# Side-chain swaps in a minibinder against an SCP2 domain-containing protein

The target is a bacterial SCP2 domain-containing protein.

Target sequence: MTNSATMCNVDDLAFYQELADLMNAHPETYEGLGEVDLTLGVVLTGTGGDDLRIRLRFEDLGCTGVAPLGDGEEADCDCWLTGDIGAWSEMFDDIVANGRATGRSTVNSLTLVGDRIRARGDDPMGVDRFFRFNQTIQQFLDGAAQLAPAPA

Starting binder sequence: PTIRERIEAFGEEVRAYAKIDPEAARNFLFIVEELLEAVDDGDPLELLEEFLERFKEHFEIHKAAFAAAQ

This is the structural model for those sequences.
């Protein structure tokens, strides 16, 4: 029973570090999407405890930093995505089930329909940066499909 | 016009914008494709209209930000 799955513990910093490691192992996957220069905050609310706040640093074709953020420090990012853990969990469940986010579970859909996840920034340029790099962000999150248990 | 026709017409605006900012146009065309997929999935018209309207707002924000940076 040591063939454990890489769980989608969406409220655990280690999960996002695994996504970063996967992106960094496969820069070729991102070549067609273009180089990125983005510091992205991710804020999960409604966890039953304190909100989880994560800083993700994207440079060139990789995620070069994953770190916790203190309360309010998401405002130091270029932009941040904030939403309840249920919305994030639905996206990652869809990714694991289908190999990628589909339909209403994409980060674009979650941010544009019903405000389940909100893209925020200090000004319109912050929110613009989210949409400018939306494909890289979704590809990064889709990495959760590769963290599922390997076939035995 | 149908919701699909409205989405496709907006997609043509985004494609035309590629002459100005080809990277942004590529990323916005990705969103157009997601919206067309939602139409094919039978999403309610009201949600499709909300998605389209918010997307148009962000497209206008991008165009303004890009012009100011020139």
């Amino acid at each position: 029973m040591t063939n454990s799955a890489t769980m989608c513990n969406v409220d655990d910093l280690a999960f996002y570090q695994e996504l970063a490691d996967l992106m960094n192992a496969h820069p070729e996957t991102y070549e067609g999407l273009g180089e990125v220069d983005l510091t992205l905050g991710v804020v999960l609310t409604g966890t039953g405890g304190d909100d989880l706040r994560i800083r993700l640093r994207f440079e060139d074709l990789g995620c070069t930093g994953v770190a916790p953020l203190g309360d309010g420090e998401e405002a130091d990012c270029d932009c941040w995505l904030t939403g309840d853990i249920g919305a994030w969990s639905e996206m990652f469940d869809d990714i694991v089930a289908n190999g990628r986010a589909t339909g209403r579970s994409t980060v674009n859909s979650l941010t544009l329909v019903g405000d389940r996840i909100r893209a925020r920034g200090d000004d319109p340029m912050g929110v613009d940066r989210f949409f400018r790099f939306n494909q890289t962000i979704q590809q990064f999150l889709d990495g959760a499909a590769q963290l599922a248990p390997a076939p035995a | 016009p149908t919701i699909r026709e409205r989405i496709e017409a907006f997609g043509e605006e985004v494609r035309a914008y590629a002459k100005i900012d080809p990277e942004a146009a590529r990323n916005f065309l990705f969103i157009v494709e997601e919206l067309l997929e939602a139409v094919d999935d039978g999403d309610p018209l009201e949600l499709l209209e909300e998605f389209l309207e918010r997307f148009k707002e962000h497209f206008e924000i991008h165009k303004a930000a890009f012009a100011a940076a020139q």

All structures and binding changes here are computed predictions, and none has been checked by measurement.

## F55A

Is the F55A variant a predicted gain, a loss or neutral for binding, compared with the starting design?

Result: A predicted gain. Binder F55, in helix 3, only grazes target L112, and alanine does the same, so the contacts do not explain the improvement. This variant becomes the parent, the best design so far and the one on which further swaps are made.

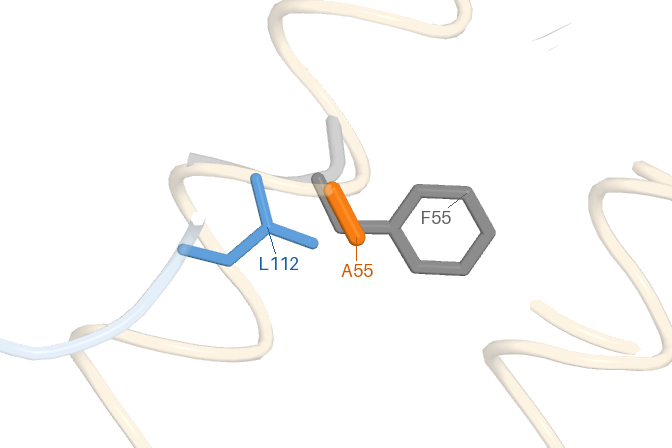
F55A beside target L112, with the old side chain in gray, the new one in orange and the target in blue. These views use one predicted model apiece and draw its polar contacts as dashes; a bond that most other predictions lack is treated as absent in the text.

## E34P

Is the target expected to be bound less tightly after E34P?

Result: Yes, far less tightly in the prediction. In the parent, E34 of helix 2 lies against target T106 and N108 and hydrogen-bonds to them. With proline there, the binder cannot be placed reliably on the target. Proline cannot form those side-chain bonds and lacks the backbone NH that a helix uses, so it may damage the helix as well as the contact.

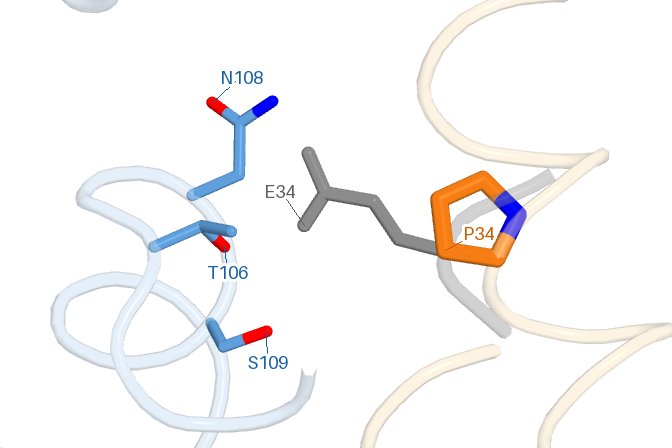
E34P with target T106, N108 and S109.

## F51S

Does predicted binding rise after F51S?

Result: No, it is predicted to fall. The ring of binder F51, in helix 3, rests on target L112 and V113, which serine hardly reaches. Binder I31 also loses touch with target L112, although binder D43 settles against target R104. A small polar side chain probably leaves this hydrophobic patch poorly covered.

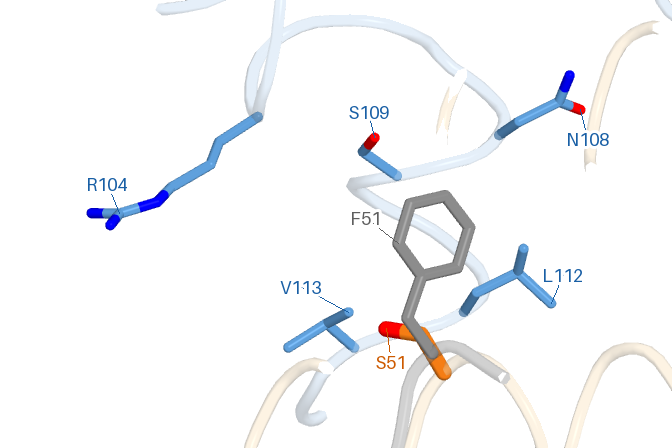
F51S with target R104, N108, S109, L112 and V113.

## I31P/E34A

How would you label the I31P/E34A variant for predicted binding: gain, loss or neutral?

Result: A large predicted loss. In the parent's helix 2, I31 nestles against target N108, L112 and F131, while E34 hydrogen-bonds to target T106 and N108. The variant has no dependable bound arrangement. Proline may distort the helix, and alanine has no polar group to offer, but the blame cannot be divided between swaps made together.

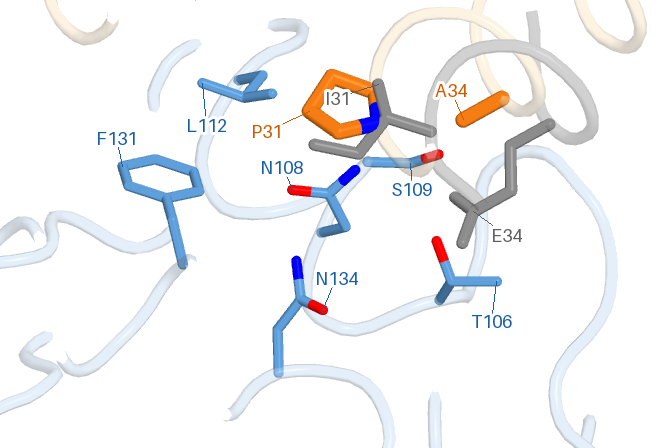
I31P/E34A among target residues including T106, N108, L112 and F131.

## E37H

Will the modelled hold on the target be looser after E37H?

Result: Yes, it is predicted to be looser. Binder E37, in helix 2, makes only marginal contact with target R100 in the parent, though the pair forms a salt bridge in the starting design. Histidine keeps no consistent target contact. Because opposite charges attract even without close contact, losing the negative charge near this arginine is a plausible cause.

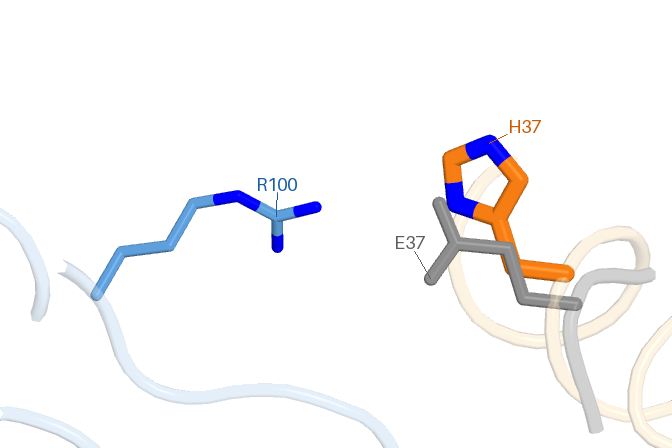
E37H beside target R100.

## E34I/A65E

Does computed binding strengthen after E34I/A65E?

Result: No, computed binding weakens. In binder helix 2, I34 still lies against target T106 and N108 but cannot make the glutamate's hydrogen bonds. In helix 3, binder E65 keeps the alanine's contact with target M125 while bringing a negative charge close to target D128. The missing bonds, the repulsion or a combination could be responsible.

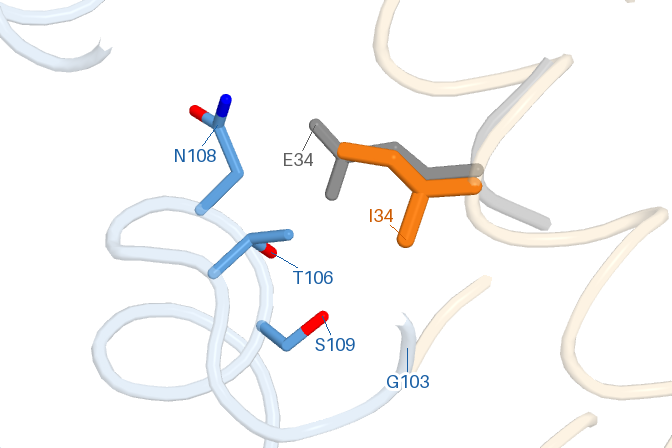
The E34I swap with target G103, T106, N108 and S109.

## R26V/F30I

Does the R26V/F30I variant count as a gain, a loss or neutral in predicted binding?

Result: A predicted loss. Both swaps lie in binder helix 2. R26 hydrogen-bonds to the backbone of target L33, whereas the short, nonpolar valine finds no lasting partner. Binder I30 touches target Q135, as the phenylalanine does. Nearby, binder N27 loses its hydrogen bond to target Q135, and binder I31 comes away from target F131. This stretch of helix seems to sit less well, though neither swap can be singled out.

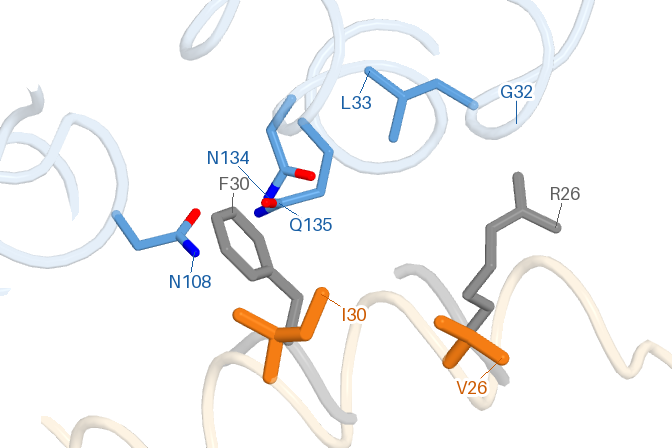
R26V/F30I with target G32, L33, N108, N134 and Q135.

## H58W

Is the target predicted to be held less tightly after H58W?

Result: Yes, less tightly in the model. Binder H58, in helix 3, leans on target V127 and F131. Tryptophan keeps these partners and reaches target L112 as well. Elsewhere, binder D21 gains a salt bridge to target R132, while binder E34 fits less closely against target N108. The contacts do not readily explain the decline, although the larger ring may shift how the binder sits.

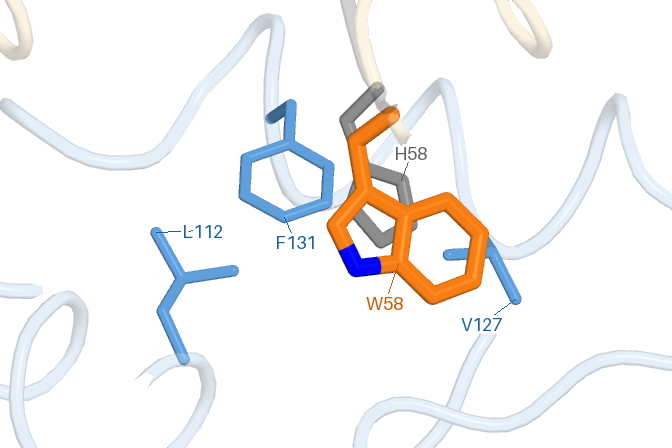
H58W with target L112, V127 and F131.

## E34T

Is binding expected to rise after E34T?

Result: No, it is expected to fall sharply. The parent's E34 hydrogen-bonds to target T106 and N108, but the threonine variant yields no trustworthy complex. Threonine is polar, yet it is short and branches next to the backbone, which helices tend to disfavor. This suggests that the position needs a suitable shape as well as a polar group.

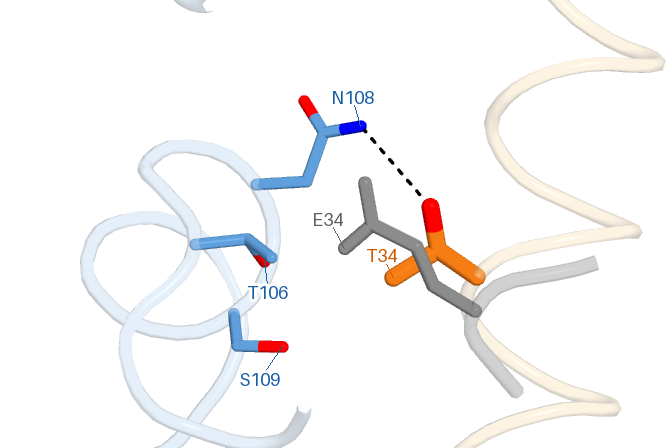
E34T with target T106, N108 and S109.

## F51A

Which label fits the predicted binding of the F51A variant: gain, loss or neutral?

Result: A predicted loss. Binder F51 covers target L112 and V113, while alanine keeps only the leucine. Binder I31 also parts from target L112, and binder E50 from target V113. A closer fit between binder D43 and target R104 does not make up the difference. Since serine and alanine both fall short, the ring's hydrophobic bulk is probably what matters.

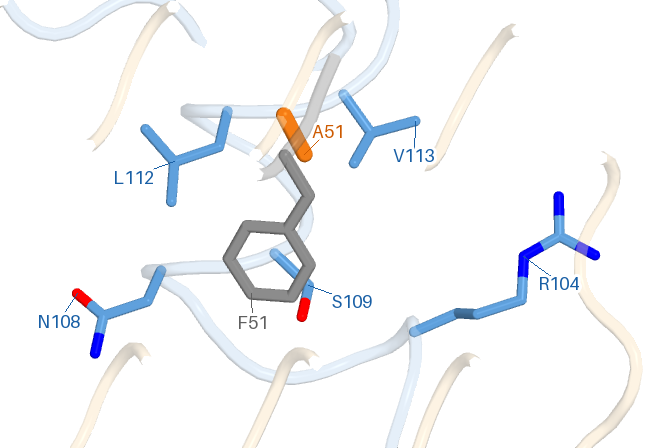
F51A with target R104, N108, S109, L112 and V113.

## R26Y/E50K

Will the target be bound less tightly, by prediction, after R26Y/E50K?

Result: Yes, weaker binding is predicted. Binder position 26 trades its hydrogen bond to the backbone of target L33 for contact with target Q135. In helix 3, binder E50 rests on target V113 and hydrogen-bonds to the backbone of target G114, whereas lysine bonds to the V113 backbone instead. Binder I31 also loses contact with target N108. Either the missing arginine or the charge reversal could contribute.

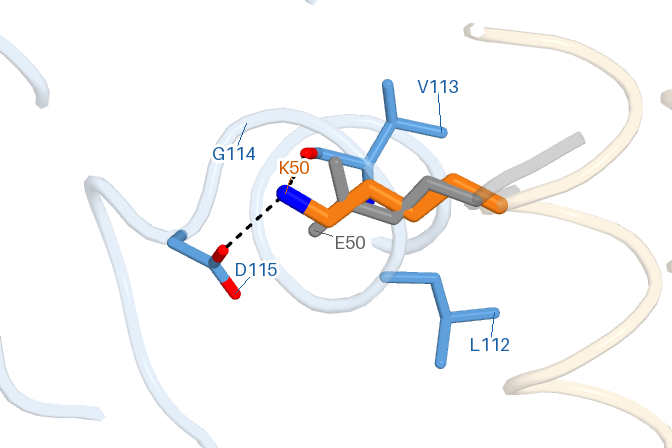
The E50K swap with target L112, V113, G114 and D115.

## H62R

Does modelled affinity go up after H62R?

Result: No, modelled affinity goes down. Binder H62, in helix 3, sits against target D128 and hydrogen-bonds to it. Arginine makes a salt bridge with that aspartate but also presses against the positively charged target R132, and binder I31 loses contact with target N108. Repulsion between the arginines may outweigh the new bridge.

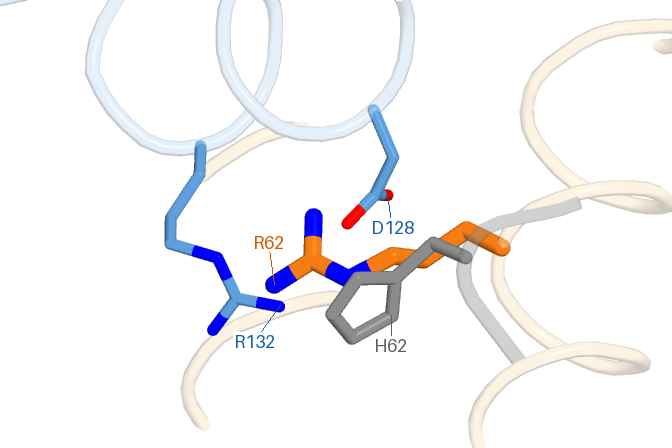
H62R with target D128 and R132.

## I31S

For predicted binding, is the I31S variant a gain, a loss or neutral?

Result: A large predicted loss. Binder I31 fits against target N108, L112 and F131, and with serine no convincing bound structure emerges. Made alone, this swap shows that the position is sensitive even without a proline. The likely reason is that the target's leucine and phenylalanine need a sizeable hydrophobic partner to shield them from water.

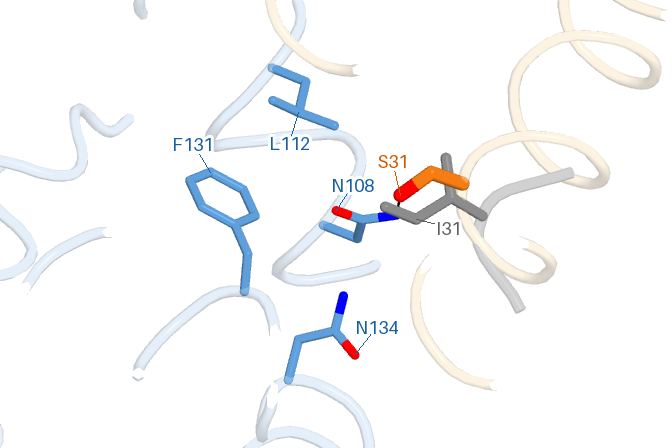
I31S with target N108, L112, F131 and N134.

## L47D

Is a looser grip on the target expected after L47D?

Result: No, a far tighter one is predicted. Binder L47, in helix 3, touches target V113. Aspartate keeps that contact and adds a salt bridge to target R104, which probably drives the improvement. Farther off, binder N27 gains contact with target F133 and hydrogen-bonds to target N134 in place of Q135, while binder I31 leaves target L112. The variant becomes the parent, carrying F55A/L47D.

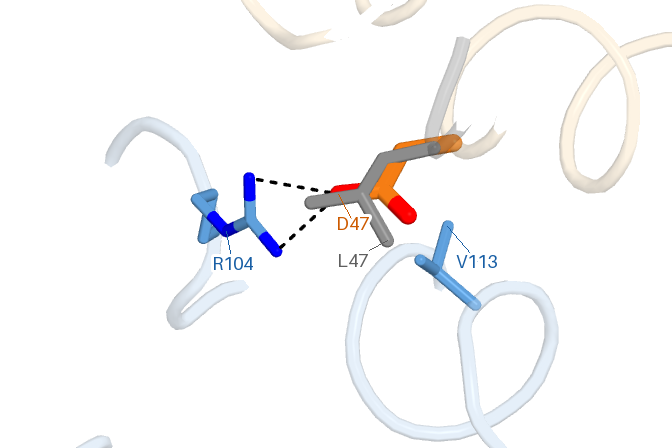
L47D with target R104 and V113.

## E34N/A38M

Does predicted binding increase after E34N/A38M?

Result: Yes, it is predicted to rise. In helix 2, binder N34 keeps contact with target T106 and a hydrogen bond to target N108, though the bond to T106 goes. Binder A38 has no regular partner, whereas the longer methionine reaches target G103 and R104.

Binder F30 also gains contact with target Q138, and binder E37 engages target T102 and the G103 backbone. In exchange, binder N27 loses a hydrogen bond to target N134 and contact with target Q135, and binder R54 loses its bond to the backbone of target T111. Fuller coverage of the target loop may explain the gain, but neither swap is tested alone. Both are carried into the new parent.

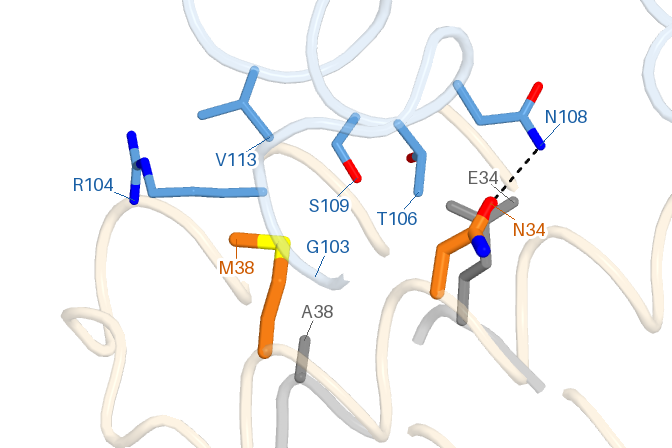
E34N/A38M among target residues including G103, R104, T106 and N108.

## F30N/E50F

Should the F30N/E50F variant be labelled a predicted gain, a loss or neutral?

Result: Neutral, with predicted binding about the same. Binder F30 spreads over target N108, N134, Q135 and Q138, while asparagine hydrogen-bonds to N134 and touches Q135. At binder position 50, phenylalanine gives up the hydrogen bond to the backbone of target G114 but lies on target L112 as well as V113.

Binder N27 regains contact with target Q135, and binder R54 its bond to target T111, while binder E37 leaves target T102 and binder F51 leaves target N108. The changes may offset one another, or each may matter little. The parent is kept.

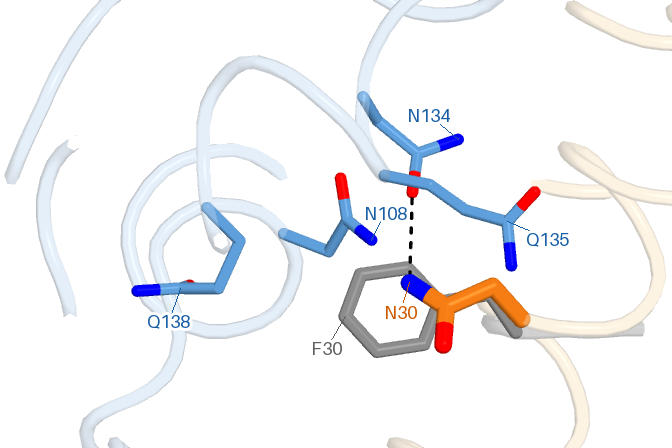
The F30N swap with target N108, N134, Q135 and Q138.

## E34N/A38M/L47D/F55A

The best design overall combines these swaps and is predicted to bind far better than the starting design, with a confidently modelled interface.

Final binder sequence: PTIRERIEAFGEEVRAYAKIDPEAARNFLFIVENLLEMVDDGDPLEDLEEFLERAKEHFEIHKAAFAAAQ

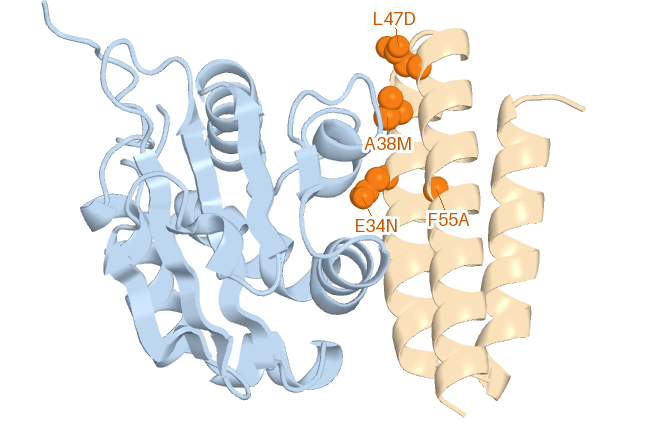
The whole final complex, with the target in pale blue, the binder in pale orange and the side chains changed by E34N/A38M/L47D/F55A as orange spheres.

## What this target wants from a binder

The predictions favor a hydrophobic center on binder helices 2 and 3, with I31 against target N108 and F131, and F51 over target L112 and V113. Extra bulk is not always useful: alanine outperforms phenylalanine at binder position 55, and histidine outperforms tryptophan at 58.

Around that center, they favor acidic side chains facing the target's loop arginines, with binder D47 paired with target R104 and binder E37 with target R100. Binder position 34 does best with a side chain that hydrogen-bonds to target N108, either glutamate or, alongside M38, asparagine. Binder H62 suits the mixed charges of target D128 and R132. Binder R26 also appears worth keeping, though it is only ever replaced together with another residue.

The predictions argue against proline in helix 2, small side chains at binder positions 31 and 51, and threonine at 34. They also suggest avoiding a charge beside a like charge on the target, as with arginine at binder position 62 and possibly glutamate at 65.